Designing an antibody Fv against RecX

The target is the bacterial regulatory protein RecX: MTDDQWYEEAREICLKRLDRRANTRGELADILDSKGVPEPVREAVLDRLTEVGLIDDADFANRWTASRHGMRGLSRRAVAAELSRKGVDSHVIEDATSQITDADELDAATELAITKLRAGRGIEEARLTRRVLGTLARKGYGPHIAWAAICAARDELGEEPPEAPTTGLFD

The starting antibody Fv is: VH: EVQLVQSGAEVKKPGASVKVSCKASGYTFDDYLIYWVRQAPGQGLEWIGEIAPEYGIANFNEKFKSRATLTVDTSTSTAYLELSSLRSEDTAVYYCARWDDDDYWGQGTLVTVSS VL: DIQMTQSPSSLSASVGDRVTITCKASQNFDNDLAWFQQKPGKAPKGLIYSATYLESGVPSRFSGSGSGTDFTLTISSLQPEDFATYYCQQYFVFLYTFGQGTKVEIK

Computed backbone of the complex, before any changes:
Amino acid sequence: MTDDQWYEEAREICLKRLDRRANTRGELADILDSKGVPEPVREAVLDRLTEVGLIDDADFANRWTASRHGMRGLSRRAVAAELSRKGVDSHVIEDATSQITDADELDAATELAITKLRAGRGIEEARLTRRVLGTLARKGYGPHIAWAAICAARDELGEEPPEAPTTGLFD
Amino acid sequence: EVQLVQSGAEVKKPGASVKVSCKASGYTFDDYLIYWVRQAPGQGLEWIGEIAPEYGIANFNEKFKSRATLTVDTSTSTAYLELSSLRSEDTAVYYCARWDDDDYWGQGTLVTVSS
Amino acid sequence: DIQMTQSPSSLSASVGDRVTITCKASQNFDNDLAWFQQKPGKAPKGLIYSATYLESGVPSRFSGSGSGTDFTLTISSLQPEDFATYYCQQYFVFLYTFGQGTKVEIK
Repeated sequence: MTDDQWYEEAREICLKRLDRRANTRGELADILDSKGVPEPVREAVLDRLTEVGLIDDADFANRWTASRHGMRGLSRRAVAAELSRKGVDSHVIEDATSQITDADELDAATELAITKLRAGRGIEEARLTRRVLGTLARKGYGPHIAWAAICAARDELGEEPPEAPTTGLFD
Repeated sequence: EVQLVQSGAEVKKPGASVKVSCKASGYTFDDYLIYWVRQAPGQGLEWIGEIAPEYGIANFNEKFKSRATLTVDTSTSTAYLELSSLRSEDTAVYYCARWDDDDYWGQGTLVTVSS
Repeated sequence: DIQMTQSPSSLSASVGDRVTITCKASQNFDNDLAWFQQKPGKAPKGLIYSATYLESGVPSRFSGSGSGTDFTLTISSLQPEDFATYYCQQYFVFLYTFGQGTKVEIK
């Protein structure tokens, strides 16, 4: 195929995808690469679609962040990892995910901890605590937020906080 | 049955890097943390770090944080430990493990660092 | 960091003996403590979690006790397969440290 024929095919592939839902530049690049579109043609098409506003990674990242953190309770790090796999530039990711504050993370992690503590009633307390911490780790929460969330969750449930060194170790 | 199969022994010079693989089978890879532990000859166990496979997010022992990298390839259910700027005291058997309700350990990978 | 110190570092015992191994933490933590058994050339095997609970398939002659800073592993009647090195491990909030090990040898 000529470069002009490749360009029109790549453009049609991208427009068909974008008609169904928003895509990142990186997602479309991967699709075009899988179809054998030459790199110079891929970049030319993607540059043009970005110029006309059909690709907007910043808008995508902001909406993705709001949805994944707000609806799925993912940590800032987990949302950033998802956006990175979608090929979003690190600067754009930082801008989008910086709107998740430590207080927002604590709130989200606390709600998840409450749910898991309630679901695990009947399990020995230290084992349940470890399971909940593991769940928070898998959602990308670091140890300080995870521990604070467990403590806040137990307080909300009217339970005694876990015995542990809480000052100096985590400060 | 759950299995963790590690790459073979490595011999490295000081200052080099090593990458140890850990291929998991018999379970849903993304659902469990992978732990990395090492043991120097005649010594005790030392935790290096852990990784959450779904997001590739790692937590580290501070001793290793500047030199260790943990990654995963979810398409092959394989975890990797890379340790850079190797020194003779990094000579050890390196283990991957999955530890939650039950313990599963890899067979260990001997890394020897000698000039 | 939480430092874990085991005692003794080694002991000699006969089949049928009661064996007690202690693990002392430098700071109080809950009961997020595990005990592991390791035989030469093998990966470690978990015995006890949460200080007192046996892992699946572990014989009842193994027991754990303690909380806070002082923990104990007891083997009530030592068997030939129990000659190994034993480690305690704290796993409080992603901070994993091991004791230096206790070698149990045949007398």

The site is largely helical and rich in arginine. It takes in RecX residues from Leu74 to Arg85 and from Glu124 to Trp147, along with Arg154 and a loop around Glu163. Binder residues always carry VH or VL here, and all others belong to RecX. Numbering runs sequentially along each chain. Every structure and change in binding is computed from a model, and none is measured.

Would changing VL tyrosine 91 to threonine help or hurt the interaction with RecX?

Prediction: It helps, and the edit is kept. In CDR-L3, the tyrosine rests against Arg130, whereas threonine only grazes it. Elsewhere, Arg138 trades its contact with VH Tyr55 for one with VH Ala52, so the smaller side chain may let the Fv settle differently.

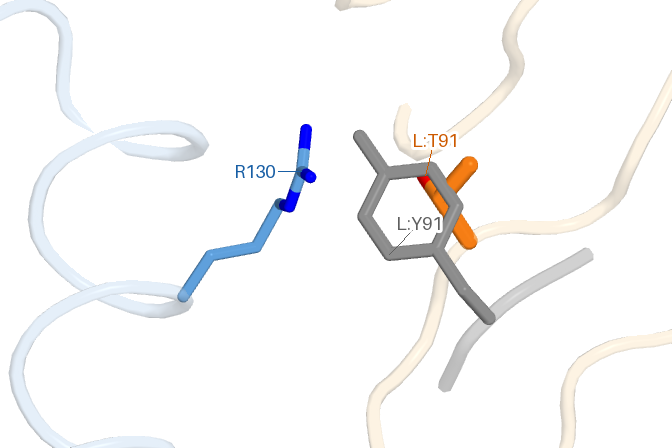
VL tyrosine 91 (gray) to threonine (orange), with target Arg130 (blue). Each close-up shows one of several predicted models, with close polar atoms joined by dashes; the text counts only contacts that most of the models share.

How does the VH isoleucine 57 to glutamine variant stack up against the best design so far?

Prediction: Far behind it. This CDR-H2 isoleucine lies against Arg77, Ala78 and Gly140. With glutamine, the Fv cannot be placed reliably on the target. A longer, flexible, polar side chain probably suits this patch poorly.

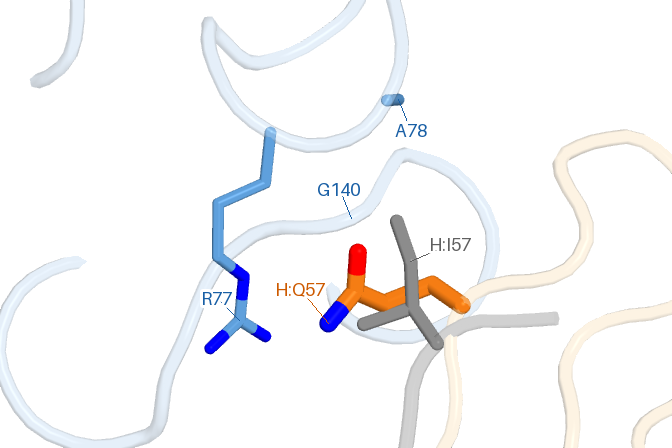
VH isoleucine 57 to glutamine, with Arg77, Ala78 and Gly140.

Is the binder improved by changing VH alanine 52 to tyrosine?

Prediction: It appears not; binding worsens greatly. The alanine, also in CDR-H2, touches Arg138, and the tyrosine variant yields no trustworthy bound arrangement. A space that fits a methyl group may have no room for a ring.

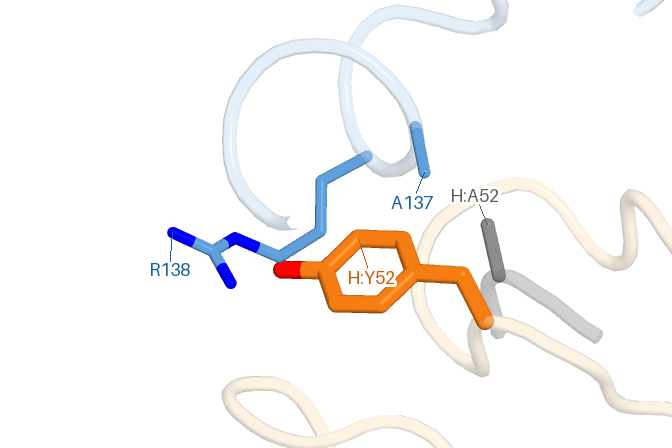
VH alanine 52 to tyrosine, with Ala137 and Arg138.

Does changing VL threonine 91 to glutamine improve recognition of RecX?

Prediction: No, recognition worsens. Glutamine forms a hydrogen bond to Arg130, which threonine hardly reaches, and the backbone of VH Trp99 bonds to it too. These bonds may not repay the cost of fixing a longer side chain in place and stripping away its water.

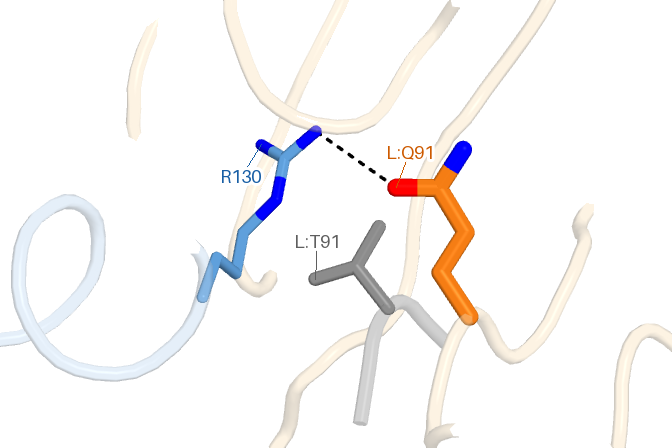
VL threonine 91 to glutamine, with Arg130.

Suppose we change VH glutamate 50 to phenylalanine. Is binding expected to drop?

Prediction: No, it rises sharply, and this becomes the best design so far. The CDR-H2 glutamate only brushes Ala137, while the ring sits against it, and VL Phe94 gains contact with Ala146. Alanine offers a charge nothing to pair with, which likely explains the preference for a nonpolar neighbour.

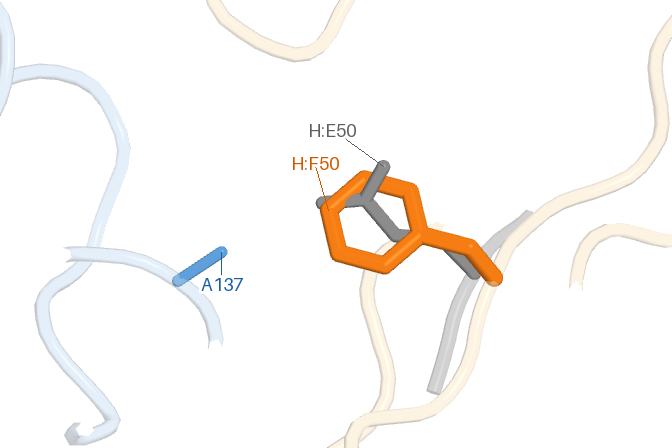
VH glutamate 50 to phenylalanine, with Ala137.

Do VH tryptophan 99 to glutamine, VL phenylalanine 29 to isoleucine and VL valine 93 to serine together make a better binder?

Prediction: No, a much worse one. In CDR-L1, VL Phe29 contacts Pro165 and Leu169, but isoleucine finds no lasting partner. VL Val93 nestles among Leu133, Pro143, Trp147 and Phe170, whereas serine just skims Pro143 and Pro165. Either residue at VH 99 scarcely meets Arg130, and the Fv shifts. Lost hydrophobic contact is a plausible cause, though no single edit can be blamed.

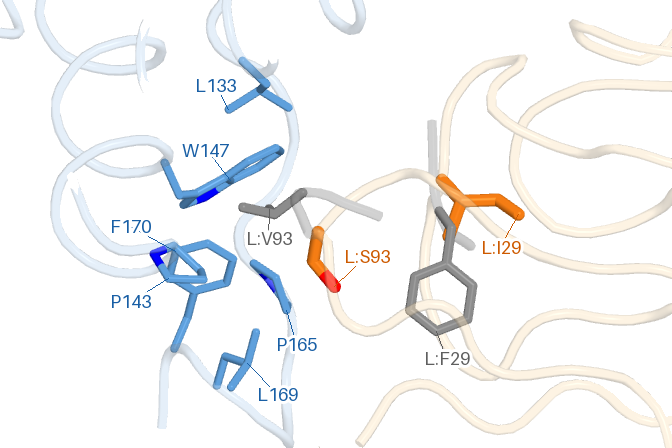
VL valine 93 to serine and VL phenylalanine 29 to isoleucine, with Leu133, Pro143, Trp147, Pro165, Leu169 and Phe170.

Would changing VL aspartate 32 to glycine help or hurt?

Prediction: Neither, really, so the design stays as it is. CDR-L1 gives up a salt bridge to Arg130, and glycine makes no stable contact. The backbone of VH Asp100 picks up a hydrogen bond to the same arginine, perhaps offsetting the loss.

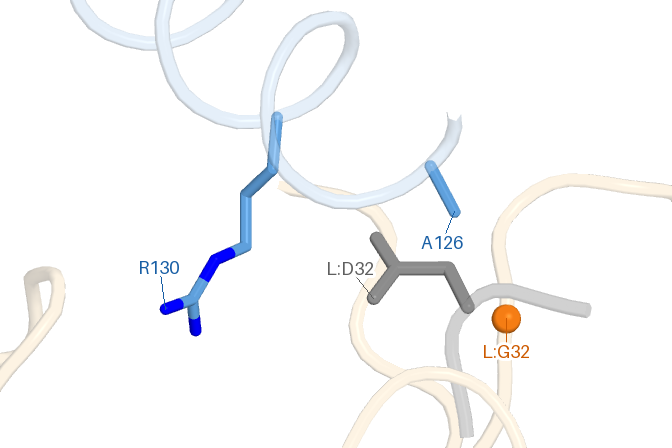
VL aspartate 32 to glycine, with Ala126 and Arg130.

How does a variant with VH alanine 58 to glycine, VL serine 50 to arginine and VL tyrosine 96 to asparagine compare with the best design so far?

Prediction: It falls behind. VH Gly58 makes a backbone hydrogen bond to Arg77, which the alanine only grazes, and VL Asn96 loses a faint contact with Arg130. In CDR-L2, the serine's hydrogen bond to Glu124 gives way to arginine lying against Ala126. Added positive charge may be unwelcome near so many target arginines, but the edits are not separated.

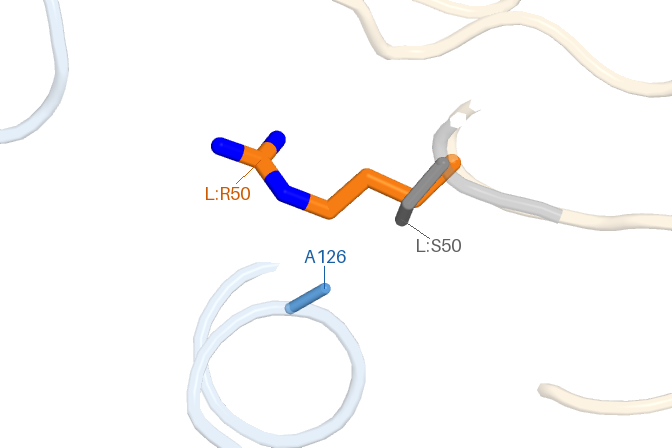
VL serine 50 to arginine, with Ala126 and the earlier binder overlaid on the new pose.

Is the binder improved by combining VH tyrosine 55 to phenylalanine, VL aspartate 32 to glycine and VL phenylalanine 92 to threonine?

Prediction: It appears so, and all three are carried forward. Without its hydroxyl, the VH 55 ring still covers Leu74, Ala78, Ala81 and Glu82. VL Gly32 drops the Arg130 salt bridge, and VL Thr92 keeps Trp147 while releasing Pro165, Leu169 and Phe170. The Fv shifts, bringing VH Phe50 and VH Asn59 onto Pro143 and giving VH Trp99 a hydrogen bond to the Arg130 backbone. Trimming the side chains may permit this new fit.

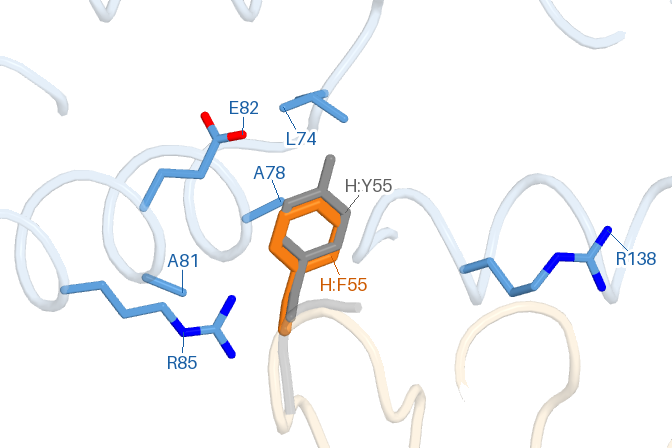
VH tyrosine 55 to phenylalanine, with Leu74, Ala78, Ala81 and Glu82.

Does changing VL glycine 32 back to aspartate improve recognition?

Prediction: No, recognition worsens. Glycine brushes Ala126; aspartate also brushes Arg130, without restoring the salt bridge. Some contacts appear elsewhere, but VH Phe50 leaves Pro143 and VH Ala58 loses its bond to Arg77. Glycine makes no difference in the earlier setting, so its value seems to depend on the accompanying edits.

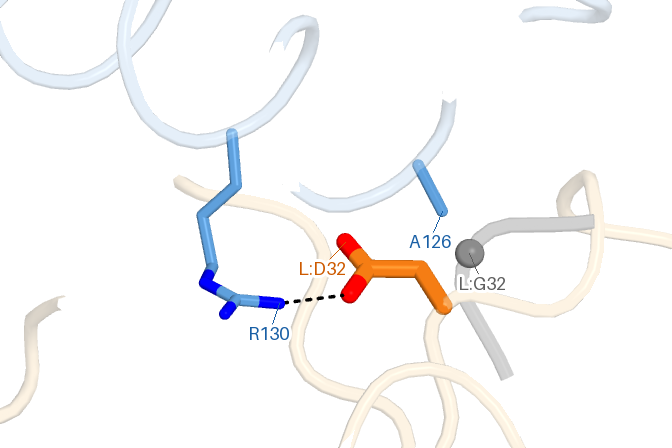
VL glycine 32 to aspartate, with Ala126 and Arg130.

Assume we change VH isoleucine 57 to threonine. Is binding expected to drop?

Prediction: No, it stays about level, and isoleucine remains. Threonine holds Arg77 and Gly140 but loses Ala78, and VH Phe50 slips off Ala137. Unlike glutamine, threonine shares isoleucine's branching near the backbone, suggesting that compact shape matters more here than being strictly nonpolar.

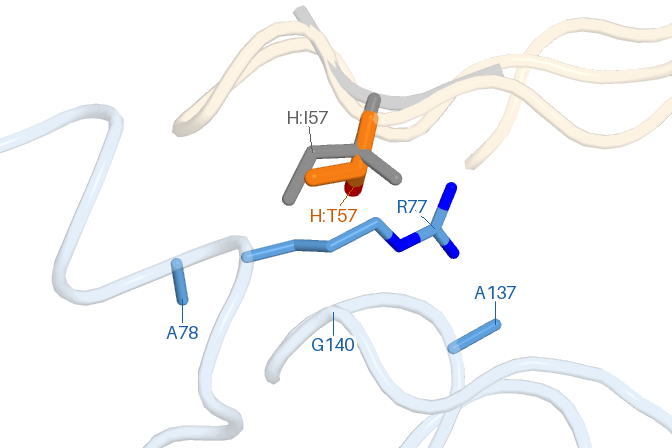
VH isoleucine 57 to threonine, with Arg77, Ala78, Ala137 and Gly140.

Do VH alanine 58 to methionine, VL tyrosine 49 to phenylalanine and VL serine 50 to arginine make a better binder?

Prediction: No, a far worse one. VH 58 keeps its backbone bond to Arg77, and the framework ring at VL 49 extends its reach from Arg127 to Ala126 and Arg130. VL Arg50 forms a salt bridge with Glu125, replacing serine's hydrogen bonds to Glu124 and the Arg127 backbone. The Fv moves, and VH Phe50 loses Ala137 and Pro143. That loss may outweigh the new bridge, whichever edit drives it.

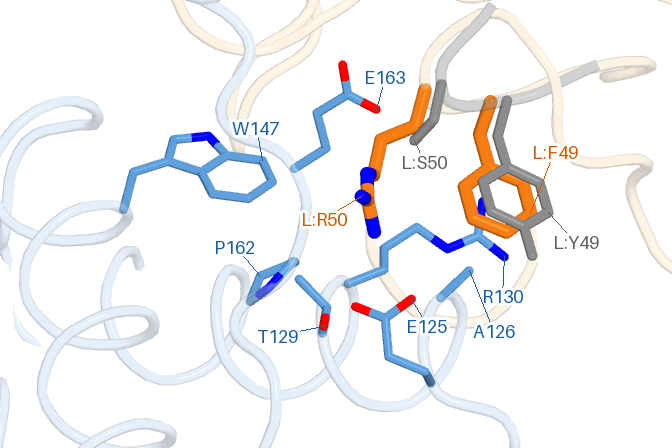
VL serine 50 to arginine and VL tyrosine 49 to phenylalanine, with Glu125, Ala126, Thr129 and Arg130, and the earlier binder overlaid on the new pose.

Would changing VH tryptophan 99 to glutamate help or hurt?

Prediction: It hurts. This CDR-H3 tryptophan lies along Arg130 and Gly134 and donates a hydrogen bond to the Arg130 backbone. Glutamate substitutes a salt bridge to Arg130, while VL Asp30 loses its bridge to Arg154. Matching the charge apparently cannot replace the ring's broad surface and hydrogen bond.

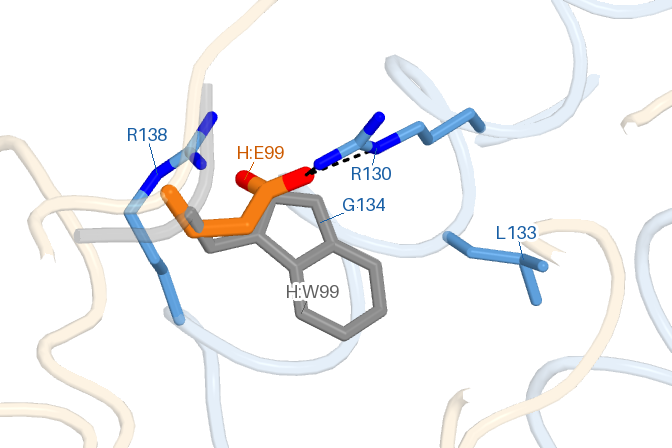
VH tryptophan 99 to glutamate, with Arg130, Leu133, Gly134 and Arg138.

Where does a variant with VH phenylalanine 55 to tyrosine, VH tryptophan 99 to phenylalanine and VL aspartate 30 to isoleucine stand against the best design so far?

Prediction: Behind it. VH 55 keeps the same neighbours, but VH Phe99 cannot donate tryptophan's hydrogen bond and hardly reaches Arg130. VL Ile30 has no steady partner, shedding both a repulsion from Glu125 and the bridge to Arg154. The Fv also shifts, and each edit's share is unknown.

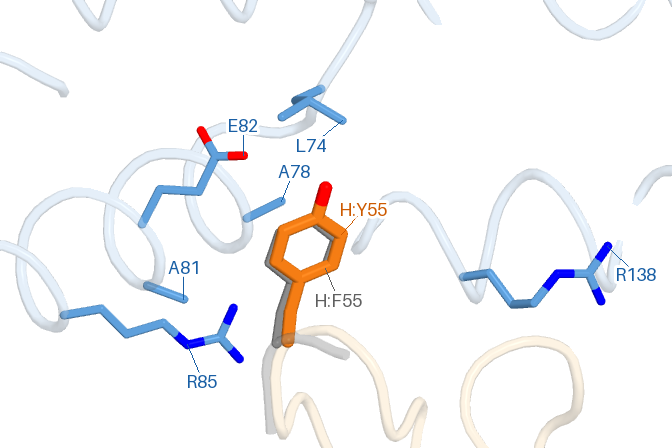
VH phenylalanine 55 to tyrosine, with Leu74, Ala78, Ala81 and Glu82.

Is the binder improved by changing VL tyrosine 96 to phenylalanine?

Prediction: It appears not; binding is about the same, and tyrosine stays. This CDR-L3 residue goes from skimming Leu133 and Pro143 to resting on Leu133, while the bridge from VL Asp30 to Arg154 disappears. The gain and loss may cancel.

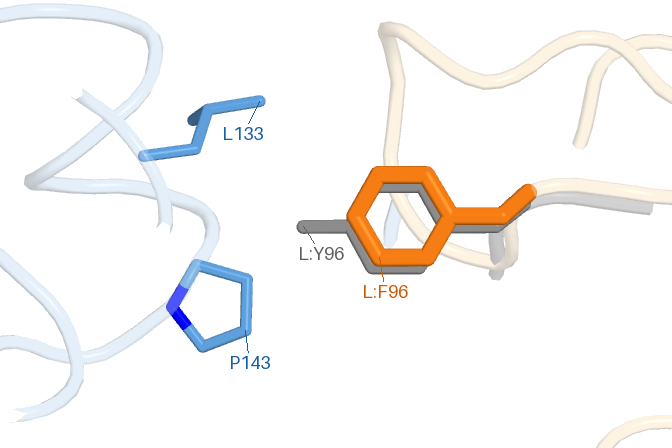
VL tyrosine 96 to phenylalanine, with Leu133 and Pro143.

Do VH phenylalanine 50 to glutamate, VL aspartate 30 to isoleucine and VL glycine 32 to alanine improve recognition?

Prediction: No, recognition worsens greatly. VH Glu50 reduces the ring's hold on Ala137 and Pro143 to a faint touch on Ala137. VL Ile30 exchanges the Arg154 bridge for contact with Thr129 and Pro162, and VL Ala32 grazes Ala126 as glycine does. VH 50 is the likeliest cause, given its large effect when changed alone.

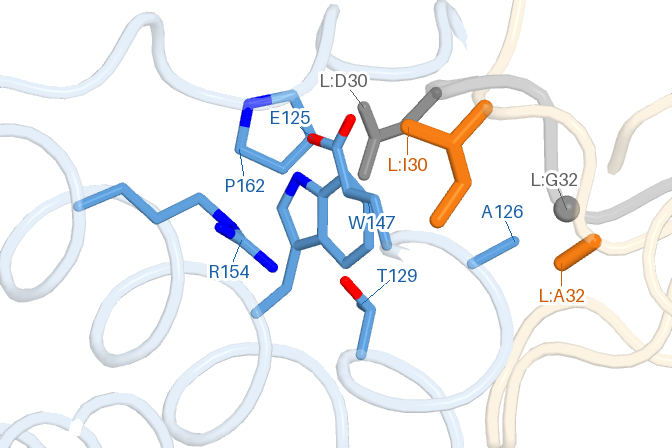
VL aspartate 30 to isoleucine and VL glycine 32 to alanine, with Glu125, Ala126, Thr129, Arg154 and Pro162.

Suppose we change VH proline 53 to tryptophan. Is binding expected to drop?

Prediction: Yes, steeply. Proline only just meets Arg85, and tryptophan finds no lasting contact. Nearby, VH Ile57 loses Gly140 and VH Ala58 loses its bond to Arg77, suggesting that proline's rigid ring helps shape CDR-H2.

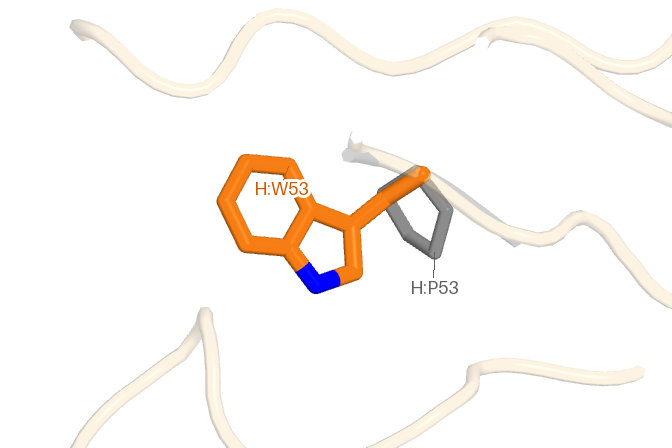
VH proline 53 to tryptophan, with no target residue close enough to be drawn.

The best design overall combines VH glutamate 50 to phenylalanine, VH tyrosine 55 to phenylalanine, VL aspartate 32 to glycine, VL tyrosine 91 to threonine and VL phenylalanine 92 to threonine. It is predicted to bind far better than the start, with a confidently modelled interface.

Its sequence is: VH: EVQLVQSGAEVKKPGASVKVSCKASGYTFDDYLIYWVRQAPGQGLEWIGFIAPEFGIANFNEKFKSRATLTVDTSTSTAYLELSSLRSEDTAVYYCARWDDDDYWGQGTLVTVSS VL: DIQMTQSPSSLSASVGDRVTITCKASQNFDNGLAWFQQKPGKAPKGLIYSATYLESGVPSRFSGSGSGTDFTLTISSLQPEDFATYYCQQTTVFLYTFGQGTKVEIK

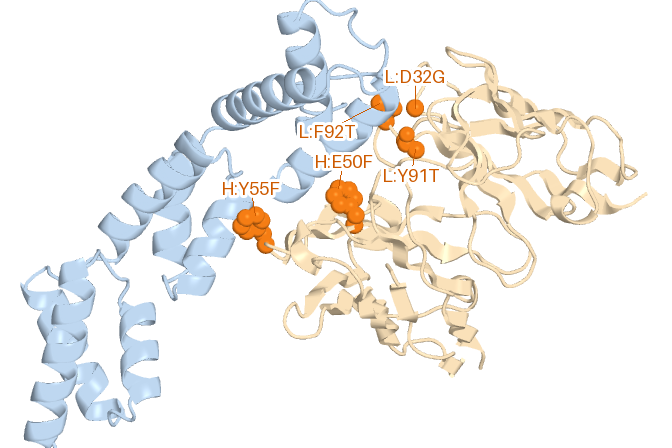
The final complex, with RecX pale blue, the Fv pale orange and the side chains that differ from the start as orange spheres.

What, then, does RecX want from a binder? In VH, the predictions favor phenylalanine at 50 against Ala137 and Pro143, the clearest single gain, and tryptophan at 99 along Arg130 and Gly134. The favored CDR-H2 also keeps a small alanine at 52, proline at 53, a ring at 55 over Leu74 and Ala78, and a compact branched residue at 57.

In VL, they favor small side chains: threonine at 91 and, in the company of VL Thr92 and VH Phe55, glycine at 32. VL Val93 against Trp147 and VL Ser50 beside Glu124 look worth keeping, though the evidence comes only from combined edits. VH Asp101, VH Asp103, VL Asp30 and VL Glu55 supply salt bridges to Arg131, Arg130, Arg154 and Arg127, respectively.

The predictions argue against bulky rings at VH 52 and VH 53, glutamine at VH 57 or VL 91, and, less certainly, arginine at VL 50. However many arginines this site presents, they also disfavor trading the rings at VH 50 and VH 99 for negative charge.